Researcher: The target is a DUF3006 domain-containing protein from Clostridia, and the site spans strands, loops and a short helical stretch. The binder is an antibody Fv, numbered sequentially along each chain.

Target sequence: MICIVDRIEETTAVCQREDRSVFTLPLSCLPQGVKEGDVLREENGVFKTDPDETSERRKRIRQKMKNLFSLAPVFLS

Starting Fv: VH: EVQLQQSGAELVKPGASVKLSCTASGFTYTDIYVHWVKQRPEQGLEWIGRIRLENGGTKYDPKFQGKATITADTSSNSAYLQLSSLTSEDTAVYYCSRIDRYDAFEYWGQGTLVTVSA VL: DIQMTQSPSSLSASLGGKVTITCKASQDILKTLAWYQHKPGKGPRLLIHYASMLQPGIPSRFSGSGSGRDYSFSISNLEPEDIATYYCLQTLNLRTFGGGTKLEIK

Modeller: All structures and outcomes here are computed predictions, untested by experiment. I label antibody residues heavy or light; the rest are the target's. Initially, E10 meets heavy Y33, H35, R50 and R101 and light R95, while E9 pairs with heavy K59. Light L30, T32 and Y50 gather around target T24.

Researcher: Heavy R101 hydrogen-bonds to the target's E10 backbone, and light T32 rests against target T24. What do heavy R101P and light T32P do?

Modeller: The candidate ranks better and becomes the incumbent. Heavy P101 only grazes the target, while light P32 contacts target T12 and T24. New hydrogen bonds join heavy Y102 to target G33 and light L92 to target R7, and light Y50 reaches target L25. The prolines may stiffen their loops favorably, but neither earns separate credit.

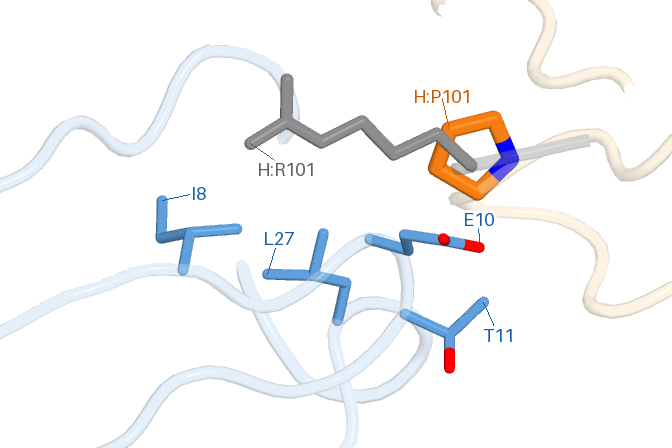
Heavy R101P near target E10, T11 and L27, with the old side chain gray, the new one orange and target residues blue. Dashes in these pictures mark polar contacts in a single prediction; some don't hold up in repeat predictions, and the text doesn't count them.

Researcher: Heavy Y102 now lies against target L27 and Q32 and bonds to the G33 backbone. What about heavy Y102K?

Modeller: It is predicted to bind more tightly and is carried forward. The lysine merely brushes target Q32, but heavy P101 settles against target E10. Removing the ring may let the loop sit better, though the lysine's own contacts don't explain the gain.

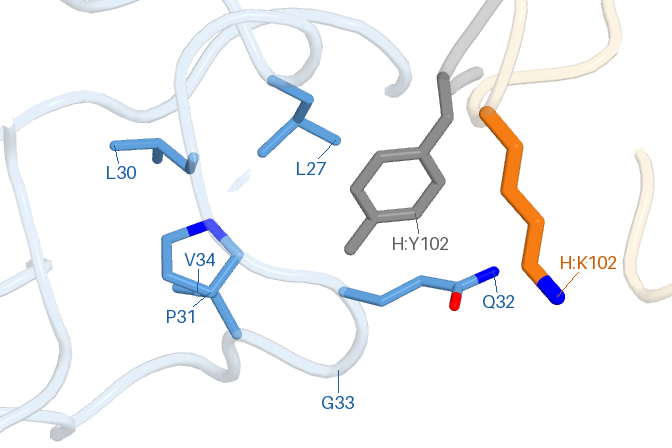
Heavy Y102K beside target L27, Q32 and G33.

Researcher: Light L30 contacts target V22 and T24, light Y50 hydrogen-bonds to target T24 and covers T24 through P26, and the light L92 backbone bonds to target R7. How do light L30V, Y50D and L92G fare?

Modeller: Binding is far less likely, by the model, and no reliable pose emerges. Losing the aromatic ring or loosening a loop with glycine could each contribute.

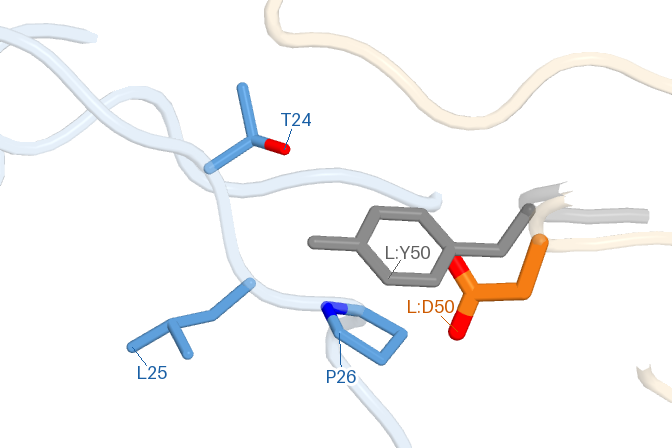
Light Y50D overlaid on the incumbent's pose, by target T24, L25 and P26.

Researcher: Suppose heavy R52Y accompanies the reversions heavy K102Y and light P32T. The arginine has no lasting contact, the lysine skims target Q32, and the proline touches T12 and T24.

Modeller: That ranks far worse. Heavy Y52 stays unengaged, light T32 keeps the proline's partners, and heavy Y102 regains extensive contact, while heavy P101 loses its packing against target E10. The reversions may undo a favorable loop arrangement; added contacts alone don't make a better design.

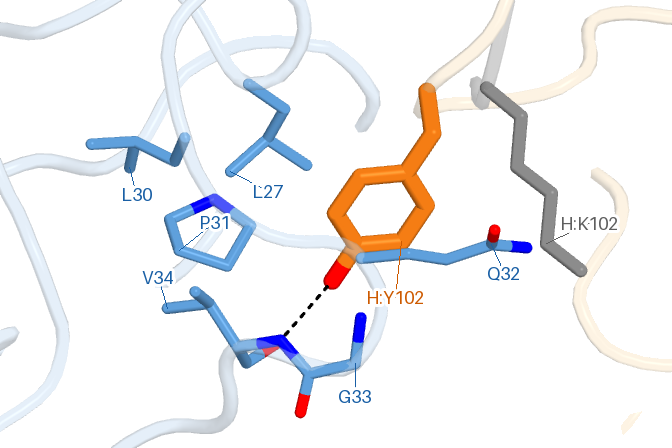
Heavy K102Y with target L27, Q32, G33 and V34.

Researcher: And heavy R52Y with heavy K59Y, replacing that unengaged arginine and the lysine that salt-bridges target E9?

Modeller: The ranking is about the same, so the incumbent stays. Neither tyrosine holds a contact, and heavy P101 eases off target E10. Heavy R50 takes over the bridge to target E9, which may compensate.

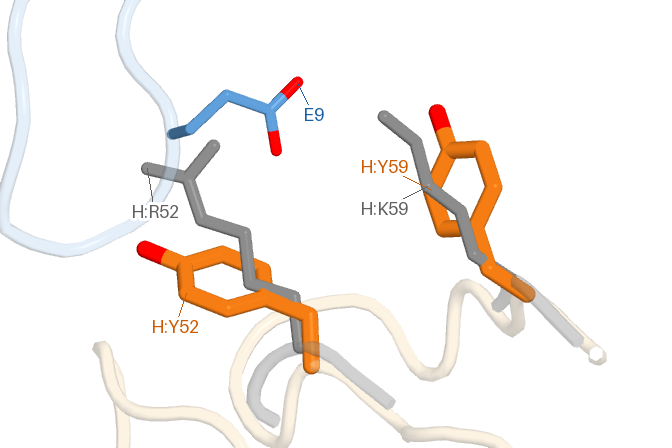
Heavy K59Y and R52Y with target E9.

Researcher: Heavy I32 has no persistent partner on the target. Does heavy I32V matter?

Modeller: Predicted affinity is essentially unchanged, and the substitution isn't kept. Valine also stays clear of the target, so the lost carbon probably matters little.

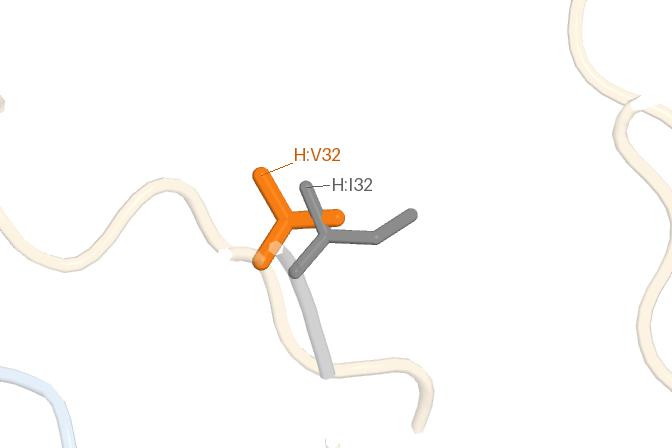
Heavy I32V, with no target residue near enough to draw.

Researcher: Heavy I99 lightly touches target E10 and T11. What happens with heavy I99D?

Modeller: It is expected to reduce affinity sharply, and the model cannot place the antibody with confidence. A carboxylate beside target E10 would plausibly repel it.

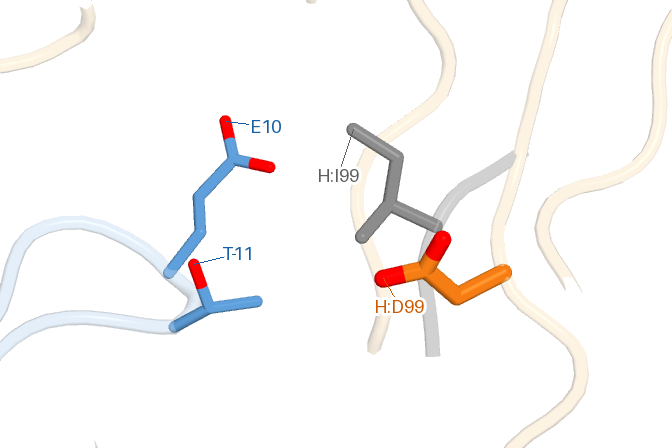
Heavy I99D superimposed on the incumbent's pose, near target E10 and T11.

Researcher: Light Y50 bonds to target T24's backbone and side chain and lies along T24 through P26. What about light Y50I alone?

Modeller: Predicted binding is much weaker. Isoleucine retains only target P26, and light P32 loses target T12. A branched aliphatic group apparently cannot replace tyrosine's reach and hydrogen bonding.

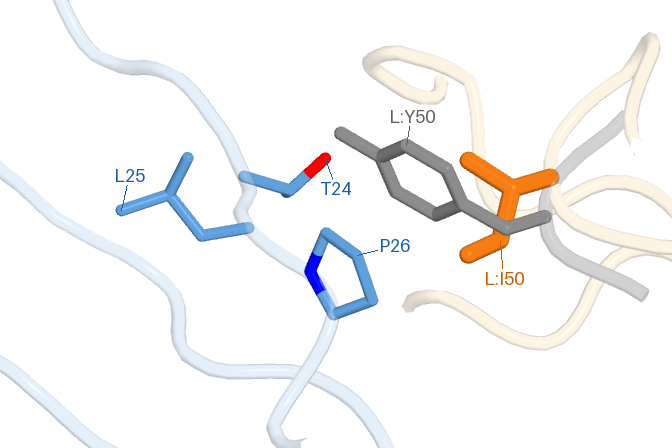
Light Y50I beside target T24, L25 and P26.

Researcher: Then consider light Y50F at that same position, with light K31N, whose lysine just reaches target T24.

Modeller: This candidate ranks worse. Light F50 covers target T12 and T24 through P26 without hydrogen bonding, while light N31 remains marginal. The missing hydroxyl is the likely cause, although the paired substitution prevents certainty.

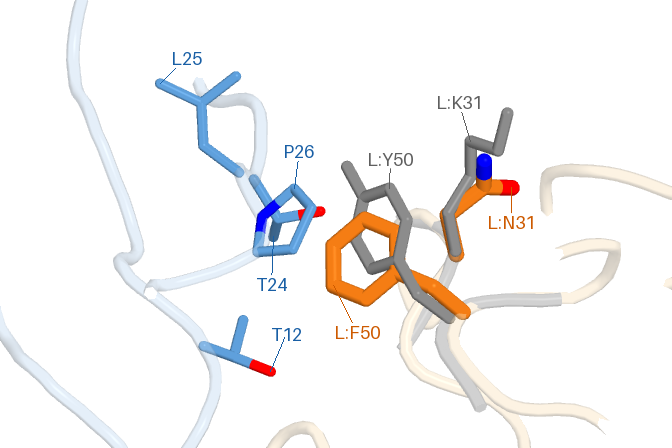
Light Y50F and K31N with target T12, T24, L25 and P26.

Researcher: Heavy K102 grazes target Q32, light K31 grazes target T24, and light R95 salt-bridges target E10. What follows from heavy K102L with light K31R and R95H?

Modeller: By the model, this is much less likely to bind, with no dependable pose. Histidine is shorter than arginine and mostly neutral, so a lost salt bridge is one suspect.

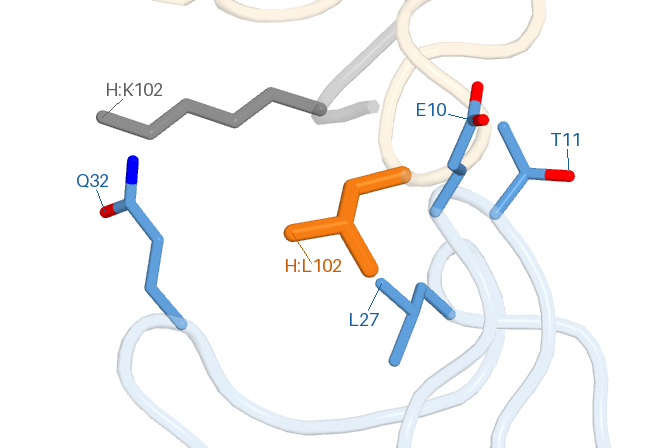
Heavy K102L placed on the incumbent's pose, with target E10, T11, L27 and Q32.

Researcher: What if only that partner of target E10 changes, through light R95T?

Modeller: It ranks far worse, and no convincing complex is predicted. This isolates the arginine's importance, probably because threonine has neither the charge nor the length to pair with E10.

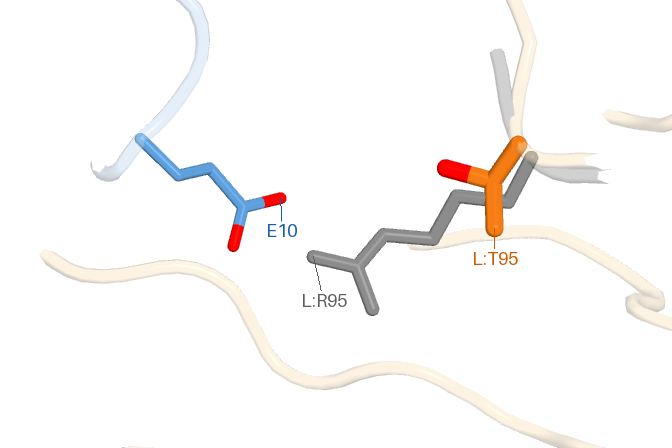
Light R95T overlaid on the incumbent's pose, beside target E10.

Researcher: How about light Y50T, N93K and R95L? The original residues respectively hold target T24 through P26, brush R7 and bridge to E10.

Modeller: A large drop in affinity is expected, and the pose is uncertain. Light Y50 and R95 are each sensitive to replacement alone, which could suffice; the lysine's effect is unresolved.

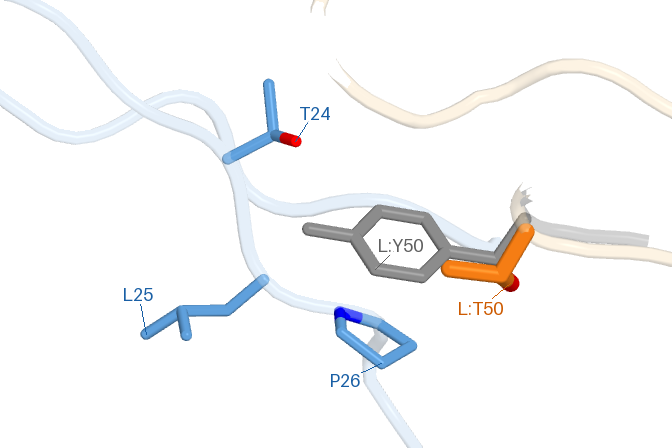
Light Y50T mapped onto the incumbent's pose, with target T24, L25 and P26.

Researcher: In the incumbent, heavy R50 only skims target E10. What does heavy R50Y do?

Modeller: It is predicted to bind more weakly. Tyrosine hydrogen-bonds to target E9, but heavy P101 no longer presses against target E10. Positive charge probably suits this acidic pair better.

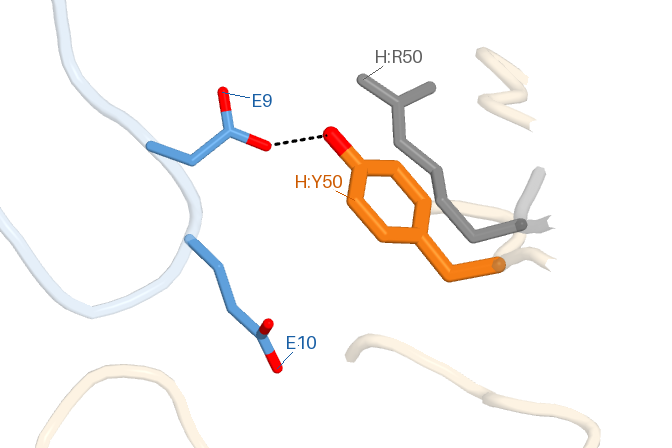
Heavy R50Y near target E9 and E10.

Researcher: Take heavy K102Q with light Y50I, changing the lysine near target Q32 and the tyrosine bonded to T24.

Modeller: The pair ranks far worse and gives no trustworthy pose. Light Y50I is already costly alone, and the glutamine evidently doesn't rescue it.

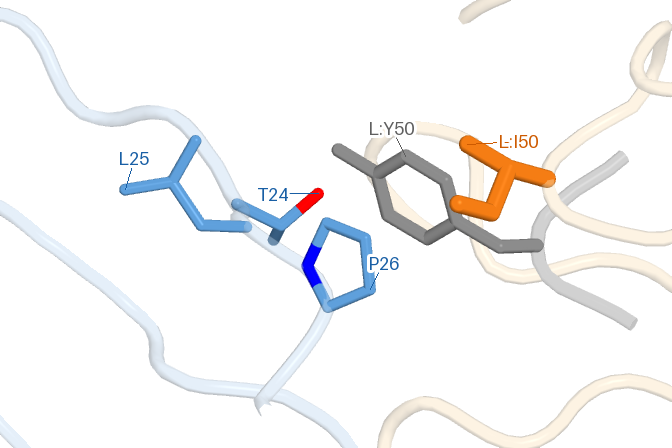
Light Y50I with target T24, L25 and P26.

Researcher: Light S52 has no regular contact, light L92 bonds to target R7 through its backbone, and light N93 grazes that arginine. What of light S52I, L92A and N93D?

Modeller: The model makes binding far less likely and leaves the placement unresolved. Alanine could keep a backbone bond, and aspartate might attract target R7, so the contacts offer no clear explanation.

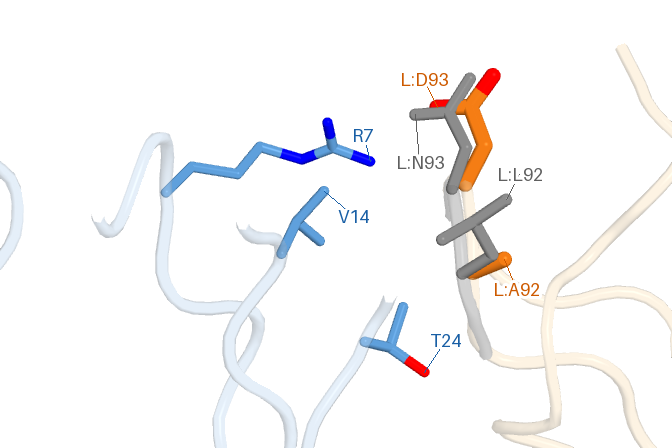
Light L92A and N93D set on the incumbent's pose, near target R7, V14 and T24.

Researcher: Heavy Y33 rests against target E10. How does heavy Y33H compare?

Modeller: It ranks about level and isn't adopted. Histidine keeps the packing and adds a hydrogen bond to E10, suggesting that either ring serves.

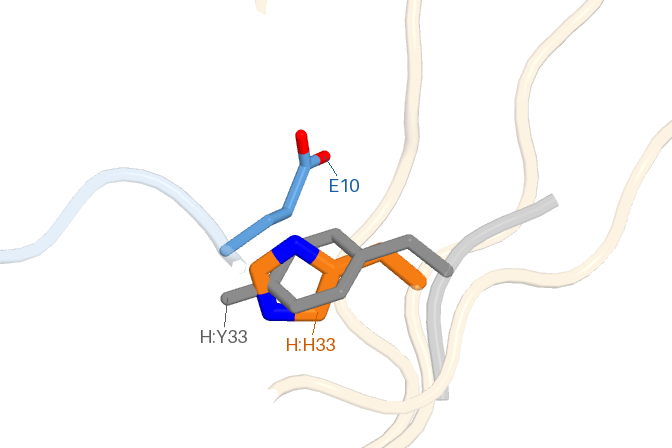
Heavy Y33H beside target E10.

Researcher: Heavy H35 bonds to and lies against target E10, heavy I99 skims target E10 and T11, and light N93 brushes target R7. What about heavy H35N and I99L with light N93Q?

Modeller: Together they are expected to enhance affinity, making this the incumbent. Heavy N35 keeps the hydrogen bond, heavy L99 fits against target E10 and T11, and light Q93 has no stable contact. Heavy R50 now bridges to target E9 and presses on E10. The pocket may fit more snugly, though no substitution is isolated.

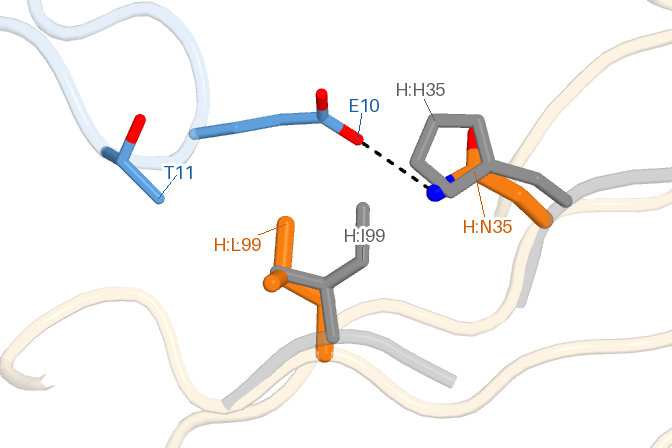
Heavy I99L and H35N with target E10 and T11.

Researcher: Heavy N35 bonds to target E10, and heavy P101 sits against it. What do heavy N35H and P101G give?

Modeller: Weaker predicted binding, so the incumbent stands. Histidine preserves the bond, but glycine makes only glancing contact, and heavy R50 loses its bridge to target E9 and its packing against E10. A looser loop or a more crowded pocket could be responsible.

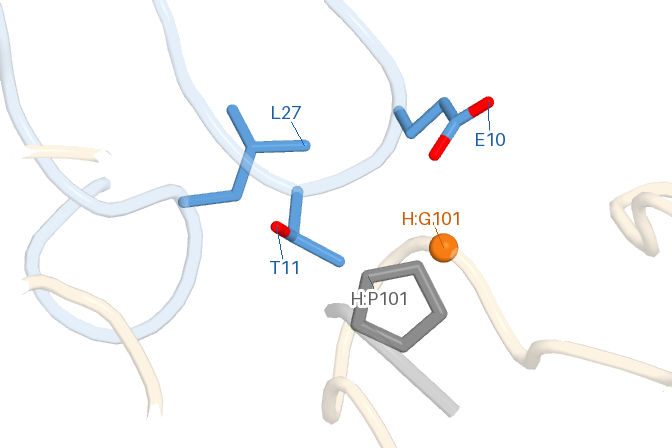
Heavy P101G near target E10, T11 and L27.

Researcher: Which design is best overall?

Modeller: The one carrying heavy H35N, I99L, R101P and Y102K with light T32P and N93Q. It ranks far better than the start, with moderate confidence in its predicted interface.

Its sequence is: VH: EVQLQQSGAELVKPGASVKLSCTASGFTYTDIYVNWVKQRPEQGLEWIGRIRLENGGTKYDPKFQGKATITADTSSNSAYLQLSSLTSEDTAVYYCSRLDPKDAFEYWGQGTLVTVSA VL: DIQMTQSPSSLSASLGGKVTITCKASQDILKPLAWYQHKPGKGPRLLIHYASMLQPGIPSRFSGSGSGRDYSFSISNLEPEDIATYYCLQTLQLRTFGGGTKLEIK

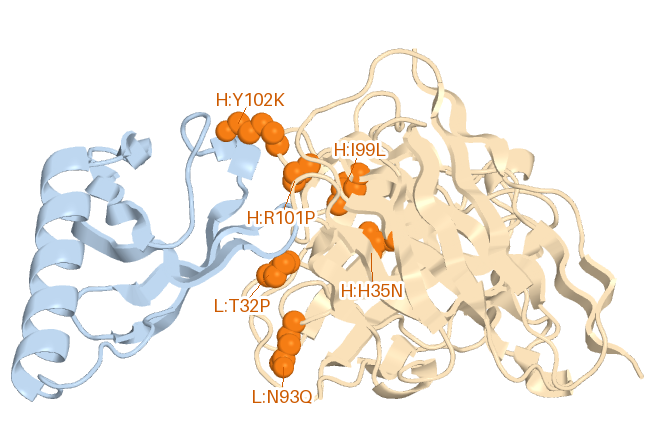
The whole final complex, with the target pale blue, the binder pale orange and side chains that differ from the start as orange spheres.

Researcher: What does this target want from a binder?

Modeller: The predictions favor a close-fitting, positively charged pocket for target E9 and E10: arginines at light 95 and heavy 50, a hydrogen-bond donor at heavy 35, a ring at heavy 33 and an aliphatic residue at heavy 99. Along target T24 through P26, they favor light Y50, apparently for both ring and hydroxyl, supported by light L30. The light L92 backbone holds target R7.

They also favor prolines at heavy 101 and light 32, introduced together, and lysine over tyrosine at heavy 102, which in the final model bonds to the backbone of target L27 and L30. They argue against putting an acid beside target E10, removing either pocket arginine or replacing light Y50.